# Shaping a nanobody against a carboxypeptidase regulatory-like domain

Our target is a carboxypeptidase regulatory-like domain-containing protein from Planctomycetota: MSKERLEQMSGEALKELVPVSGVVKVDGAPQAGVNLYLYDEAGTREITSARTDAEGKYCWSTYQACDGLPAGSYLLAFDYIPKPRKNDTGVDLFRGKYRNPRTGKYKLTVVAGTPQTDVNYEFEMGKSK

And here is our starting binder, a nanobody: EVQLQASGGGLVQPGGSLRLSCAASGITFSDYVMSWYRQAPGKQREVVATINSEGITRYQDSVEGRFTISRDMAKNTVYLQMNSLKPEDTAVYFCNAQDEYSGRDHYWGQGTQVTVSS

Here is the predicted structure of the unmutated complex.
Amino acid sequence: MSKERLEQMSGEALKELVPVSGVVKVDGAPQAGVNLYLYDEAGTREITSARTDAEGKYCWSTYQACDGLPAGSYLLAFDYIPKPRKNDTGVDLFRGKYRNPRTGKYKLTVVAGTPQTDVNYEFEMGKSK
Amino acid sequence: EVQLQASGGGLVQPGGSLRLSCAASGITFSDYVMSWYRQAPGKQREVVATINSEGITRYQDSVEGRFTISRDMAKNTVYLQMNSLKPEDTAVYFCNAQDEYSGRDHYWGQGTQVTVSS
């Protein structure tokens, strides 16, 4: 799709994007179905989200699939809620450990000019102690 | 081919209401997370509301309690009911379909302009 058509759809000039992708592992193995939530630098406004595929891979998308993000600083949050059951709001199997972007523990800096294809994360499944 | 078409935008006074519609073809909602995004001039596009294949919804904090996402499976259409509109809700609104399994397939529709102004 041409830049001009995308600008017509968005209503303004498109921002330059940097491809950003990686793998999520849980307990040492790639994990499908992990949700990634992208927030602004203050951690108060959710911009977009992504979800890992069967191989634990994810990519960020702004205008088209896997086209990346504008350069800048972002905060992240994560959860893992495998298919919620009827009458179940879904239980985050990370037990909330990674869900608050404002802790600032998970920061993403996107730098213009170079794809960032190894932005990987490693988590532990929450314990019920 | 997947096509998404958003409609229902317009000019409305603060405190007013609008209902946006997103007609989809080439997908079924059982495999997709459907979302509404918005983009104000000079700002980065942001998610407003989502509804997953199970019907579970999630909202941006700034719109929770005022906006409602819903879907009609028979019409293959997603709606955004927007109440108590504020000038800061002014934006082009887009619908999006994301494959729930891969997370890598995104489909975007043309946007619809919402303007909240006295």

The site centers on an exposed stretch of the target, from R45 to D53. The nanobody lays its framework along it, with binder V47 pairing backbone to backbone with target I47. CDR2 reaches target E46 and K83, while CDR3 lies near target R51 and D53. Numbering is sequential along each chain and follows no antibody scheme.

Every structure and binding effect we discuss is a model's prediction, so please take none as an experimental finding. Each design is made from, and compared with, the best so far, which we call the reference.

## 1. E100R/H106Q

We begin in CDR3 with E100R/H106Q, which is predicted to bind about as well as the start. Position 100 keeps its hydrogen bond to target R51 despite the charge reversal, plausibly because that bond uses the binder's backbone. Binder Q106 still rests against target A65, though it loses the histidine's contact with target S61. The reference stays.

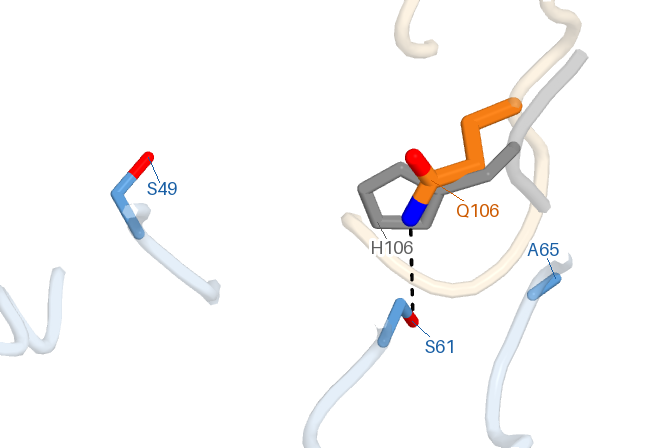
Here is H106Q, with the old side chain gray, the new one orange, and target S49, S61 and A65 blue. Only one of the repeated predictions is pictured each time, with dashes for its possible hydrogen bonds; a bond that most other predictions lack is treated as absent in the text.

## 2. V33Q

V33Q, in CDR1, comes out far ahead in the prediction. The valine has no steady partner, whereas the longer, polar glutamine hydrogen-bonds to target R51. Elsewhere, target K83 gains a hydrogen bond from binder S53 and a salt bridge from binder E100, while binder E100 and W108 lose hydrogen bonds to target R51 and Y63, respectively. The benefit may therefore involve a wider resettling of the interface. This is our new reference.

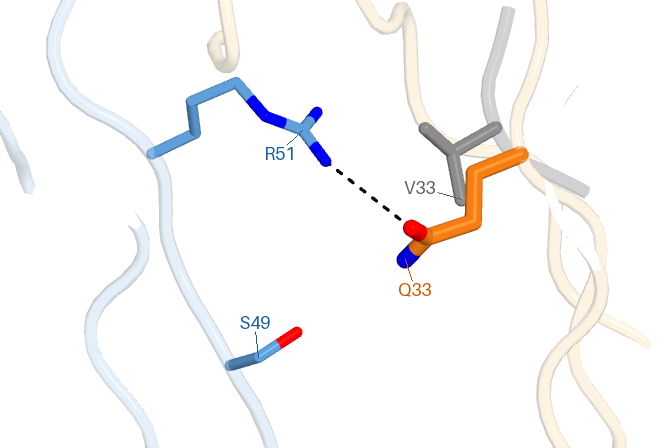
V33Q is shown beside target S49 and R51.

## 3. E54Q/Y101S

E54Q/Y101S, spanning CDR2 and CDR3, is predicted to bind worse. Both original residues only graze target K83. Afterward, binder Q54 lies against target P84, binder S101 has no steady contact, and target K83 loses its bonds to binder S53 and E100. That loss may be the cost, but we cannot assign it to either substitution. We keep neither.

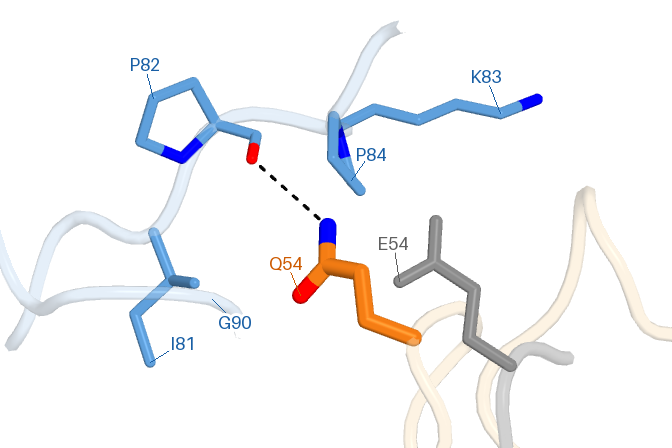
E54Q appears with target I81 through P84 and G90.

## 4. R58S/R104I

The pair R58S/R104I is predicted to be very harmful. In the reference, R58 of CDR2 leans on target Y37 and forms a salt bridge with target E46, while R104 of CDR3 just brushes target A65. The variant cannot be placed reliably, so we have no new contacts to read. Binder R58 has more to lose and is the likelier cause.

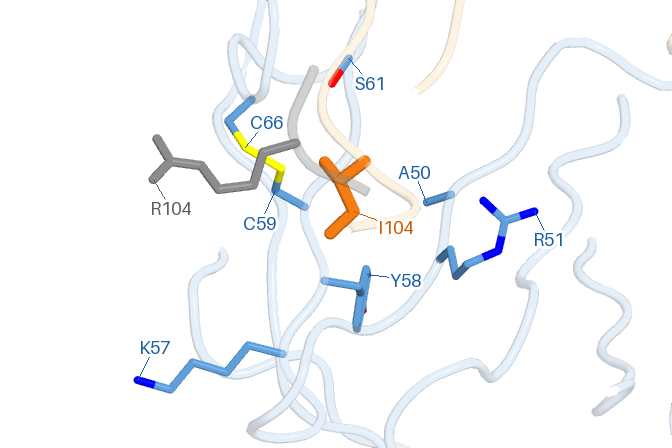
R104I is overlaid on the earlier pose, near target R51, Y58, C59 and C66.

## 5. R58H

R58H, on its own, comes out far behind in the prediction. Histidine hydrogen-bonds to target E46 and R99, but gives up the salt bridge to target E46 and the contact with target Y37. Binder S53 and E100 also let go of target K83. Histidine is shorter and mostly neutral, so I infer that arginine's reach and charge matter here, even with the positive target R99 close by.

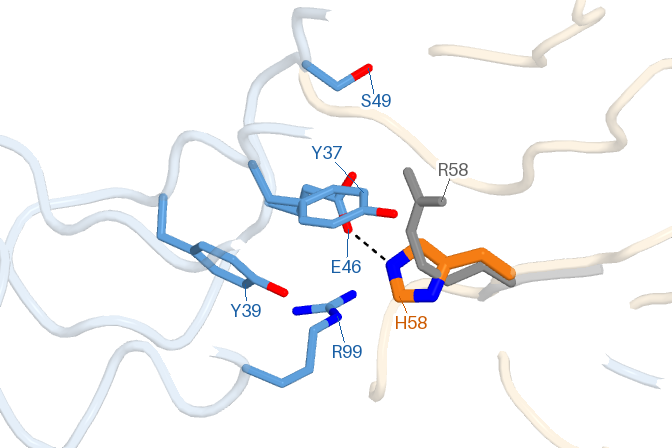
Around R58H we see target Y37, Y39, E46, S49 and R99.

## 6. D99L/G103F

With D99L/G103F in CDR3, the nanobody is predicted to bind much worse. Both old residues make only glancing contact with target R51. Binder F103 now nestles against target Y58, C59 and C66, while binder L99 finds no steady partner. Binder S53 loses target K83, and binder H106 loses target S61. Added hydrophobic contact evidently does not guarantee a gain, though either substitution could be responsible.

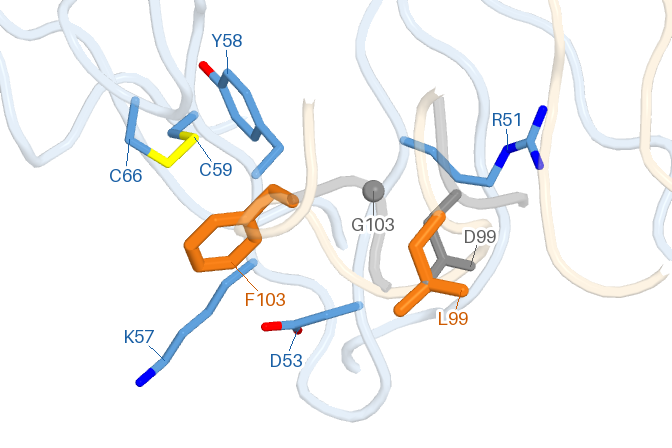
D99L/G103F is drawn with target R51, D53, Y58, C59 and C66.

## 7. S102A

S102A is predicted to be helpful. Removing this CDR3 hydroxyl changes little locally: serine skims target R51 and D53, and alanine skims target D53 and A54. However, binder Q44 gains contact with target P70, and binder R104 with target Y58, so perhaps alanine lets the binder settle more favorably. The reference now carries V33Q/S102A.

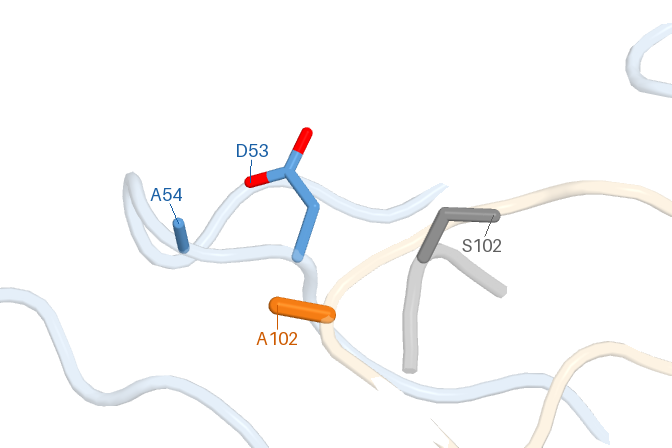
S102A sits beside target D53 and A54.

## 8. A102L

At the same position, A102L comes out behind in the prediction. For all its bulk, leucine makes only faint contact with target R51, T52 and D53, much as alanine does with its neighbors. The contacts do not explain the drop, although this loop position may prefer a small residue. Alanine stays.

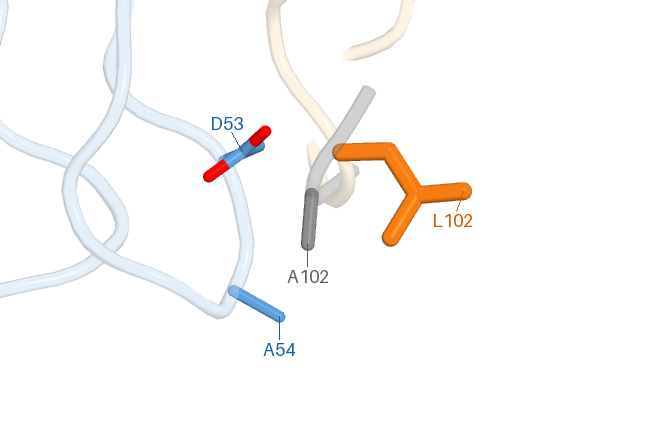
This view shows A102L with target D53 and A54.

## 9. D99N/G103R

Now D99N/G103R, which is predicted to bind better. Where glycine hardly reaches the target, binder R103 forms a salt bridge with target D53 and lies along target K57, Y58 and C59. A long chain with a positive tip seems well suited to that patch. Binder N99, meanwhile, lacks the backbone hydrogen bond that D99 makes to target R51.

Other contacts shift too. Binder V47 switches its backbone pairing from target I47 to E46, binder R45 bonds to the backbone of target T62, and binder Q33 loses its bond to target R51. The arginine is a tempting explanation, but the substitutions arrive together, and both join the reference.

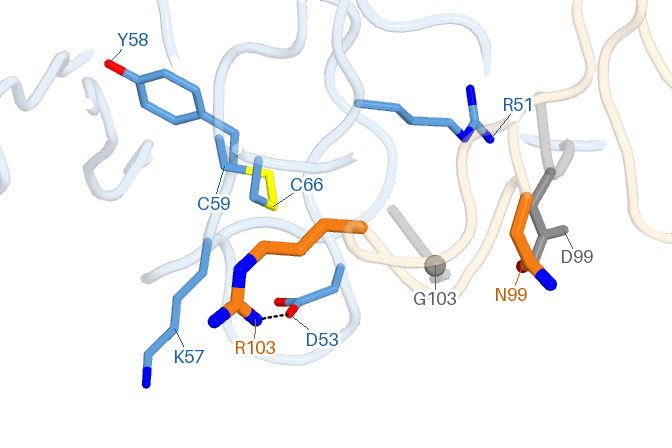
D99N/G103R is shown among target R51, D53, K57, Y58 and C59.

## 10. E100Y

E100Y is predicted to be harmful. Tyrosine keeps the backbone hydrogen bond to target R51 and spreads over target K83 and P84, but cannot replace glutamate's salt bridge to that lysine. Binder E54 loses its own bridge there, and binder Y37 its hydrogen bond to target T48. New contacts elsewhere apparently fail to compensate. Design 1 may tolerate losing E100 because its reference has no such bridge from that position.

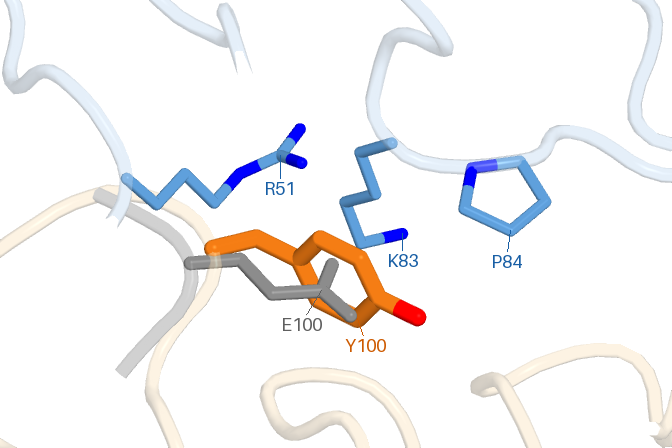
E100Y appears with target R51, K83 and P84.

## 11. E54R

Reversing a CDR2 charge with E54R comes out about level in the prediction. Glutamate pairs with target K83 and touches target P84. Arginine instead pairs with target D88 and hydrogen-bonds to the backbone of target I81 and P82. This target loop offers partners for either charge, which may explain the even trade. The reference keeps E54.

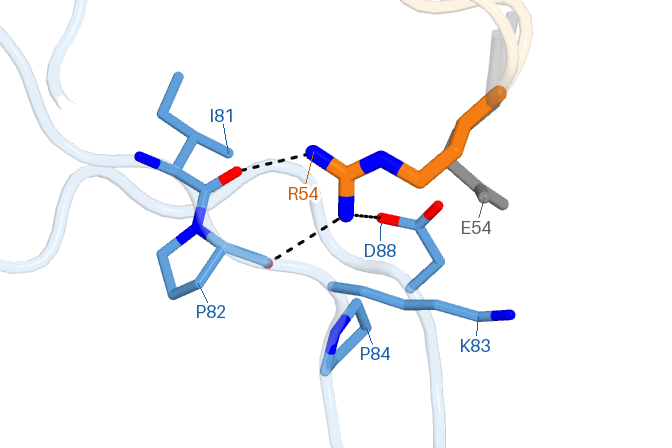
E54R is drawn beside target I81 through P84 and D88.

## 12. R103G/H106A

R103G/H106A is predicted to bind worse. Returning to glycine removes the salt bridge to target D53 and the contact along target K57 to C59. Alanine at 106 only grazes target A65, where histidine rests on both target S61 and A65. Binder E54 also loses its bridge to target K83. This fits a useful role for binder R103, without separating it from H106.

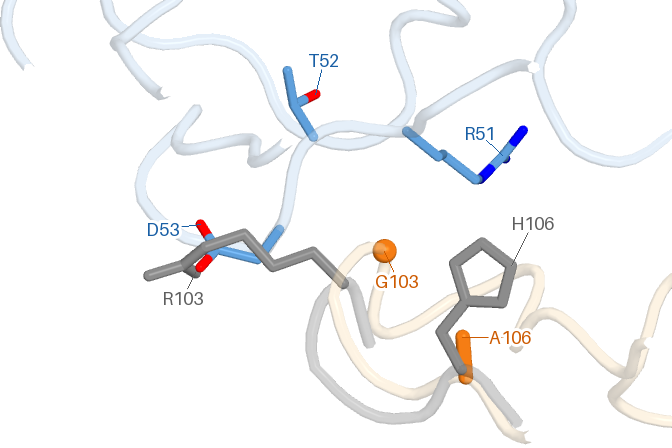
R103G/H106A is shown near target R51, T52 and D53, with the old binder overlaid on the new pose.

## 13. R58M/R104Y

R58M/R104Y falls far behind in the prediction, and no trustworthy arrangement of the complex emerges. In the reference, binder R104 touches target C66, while binder R58 hydrogen-bonds to target Y37 and pairs with target E46. Methionine offers length without charge, so the result is consistent with a need for arginine's tip, although R104Y may contribute.

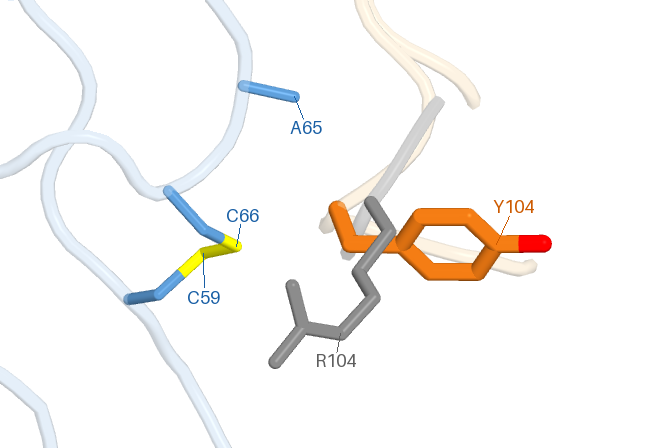
R104Y is overlaid on the earlier pose beside target C59, A65 and C66.

## 14. E54Y/R58Q

Changing CDR2 with E54Y/R58Q is predicted to be very harmful. The model cannot settle on a placement, but we know that neutral side chains cannot keep the salt bridges to target K83 and E46. Since position 54 tolerates at least one very different residue, suspicion falls mainly on position 58.

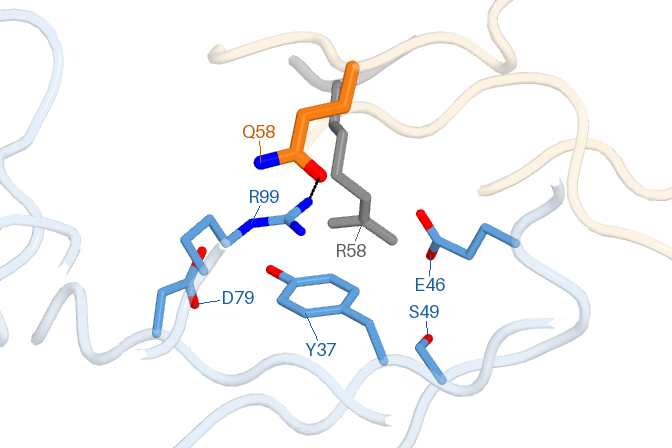
R58Q is shown with target Y37, E46, S49, D79 and R99.

## 15. E54Y/R58G

E54Y/R58G is predicted to bind far worse, again with no dependable structure. Glycine removes the whole side chain that engages target Y37 and E46. Every design replacing binder R58 has fared badly, though tyrosine at 54 is not tested alone and cannot be cleared.

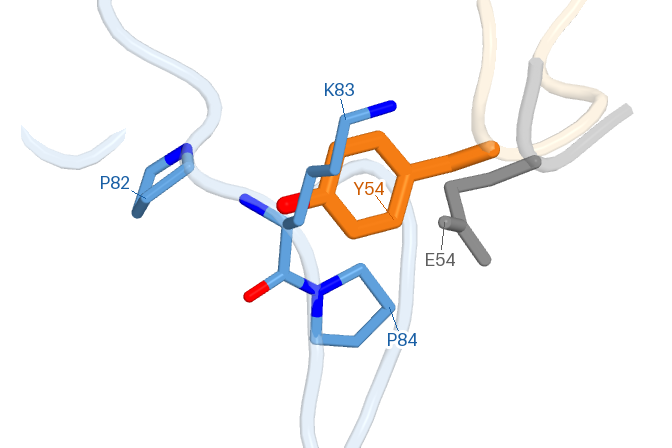
E54Y is overlaid on the earlier pose next to target P82, K83 and P84.

## 16. Q33L

Back in CDR1, Q33L comes out far behind in the prediction, and its placement is uncertain. By now binder Q33 only brushes target S49, so its contacts do not explain so large an effect. Still, glutamine outperforms both valine and leucine, suggesting that this spot favors a polar side chain.

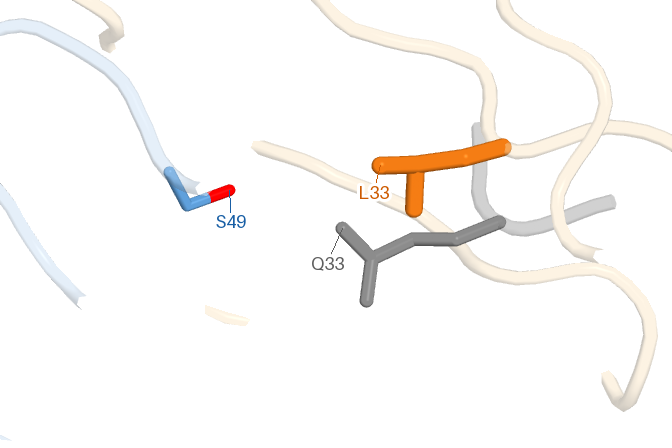
Q33L is drawn beside target S49.

## 17. E54M/E100N

The combination E54M/E100N is predicted to bind much worse, with no reliable complex to inspect. In the reference, both glutamates form salt bridges with target K83, and neither replacement is charged. Leaving that lysine without an acidic partner is a plausible cause, though we cannot divide the effect between the substitutions.

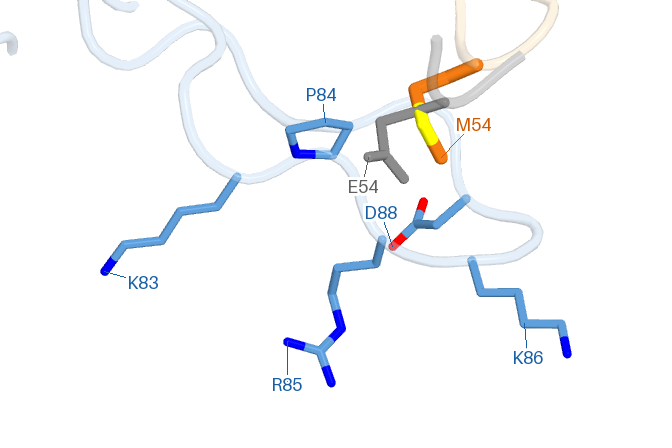
E54M appears alongside target K83 through K86 and D88.

## 18. Y101F

Y101F, which removes just a hydroxyl from CDR3, is predicted to be very harmful. Tyrosine lies against target K83, whereas phenylalanine leaves it and only skims target D53 and A54. The hydroxyl may help orient the ring, but no hydrogen bond to the target accounts for this. The reference keeps tyrosine.

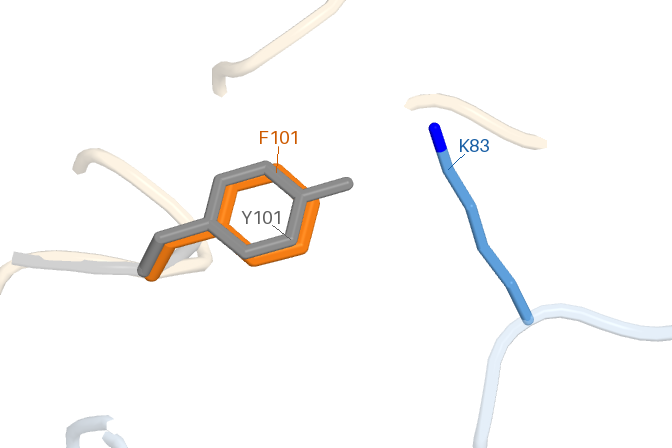
Y101F is shown with target K83.

## What this target wants from a binder

The best design overall is design 9, which carries V33Q/D99N/S102A/G103R and is predicted to bind far better than the start, with a confidently modelled interface.

Here is its sequence: EVQLQASGGGLVQPGGSLRLSCAASGITFSDYQMSWYRQAPGKQREVVATINSEGITRYQDSVEGRFTISRDMAKNTVYLQMNSLKPEDTAVYFCNAQNEYARRDHYWGQGTQVTVSS

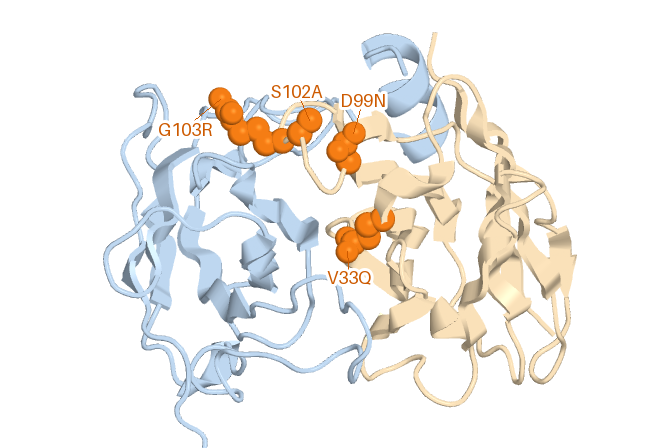
In the whole complex, the target is pale blue and the binder pale orange, with side chains that differ from the start as orange spheres.

So what do the predictions favor? Most consistently, they favor arginine at binder position 58, facing target E46 and Y37. Around target K83, they favor glutamate at 100 and tyrosine at 101, while position 54 accepts glutamate or arginine. They also prefer polar glutamine at 33, small alanine at 102, and asparagine at 99 together with an arginine at 103 that reaches target D53. Binder framework residues Y37, E46, V47 and W108 supply further contact, but their preferences are untested.

The predictions argue against replacing binder R58, putting valine or leucine at 33, enlarging 102 to leucine, or combining leucine at 99 with phenylalanine at 103. They also disfavor neutralizing both glutamates beside target K83 or removing the hydroxyl of binder Y101. On this charged surface, well-placed polar side chains are generally expected to do more than added hydrophobic bulk.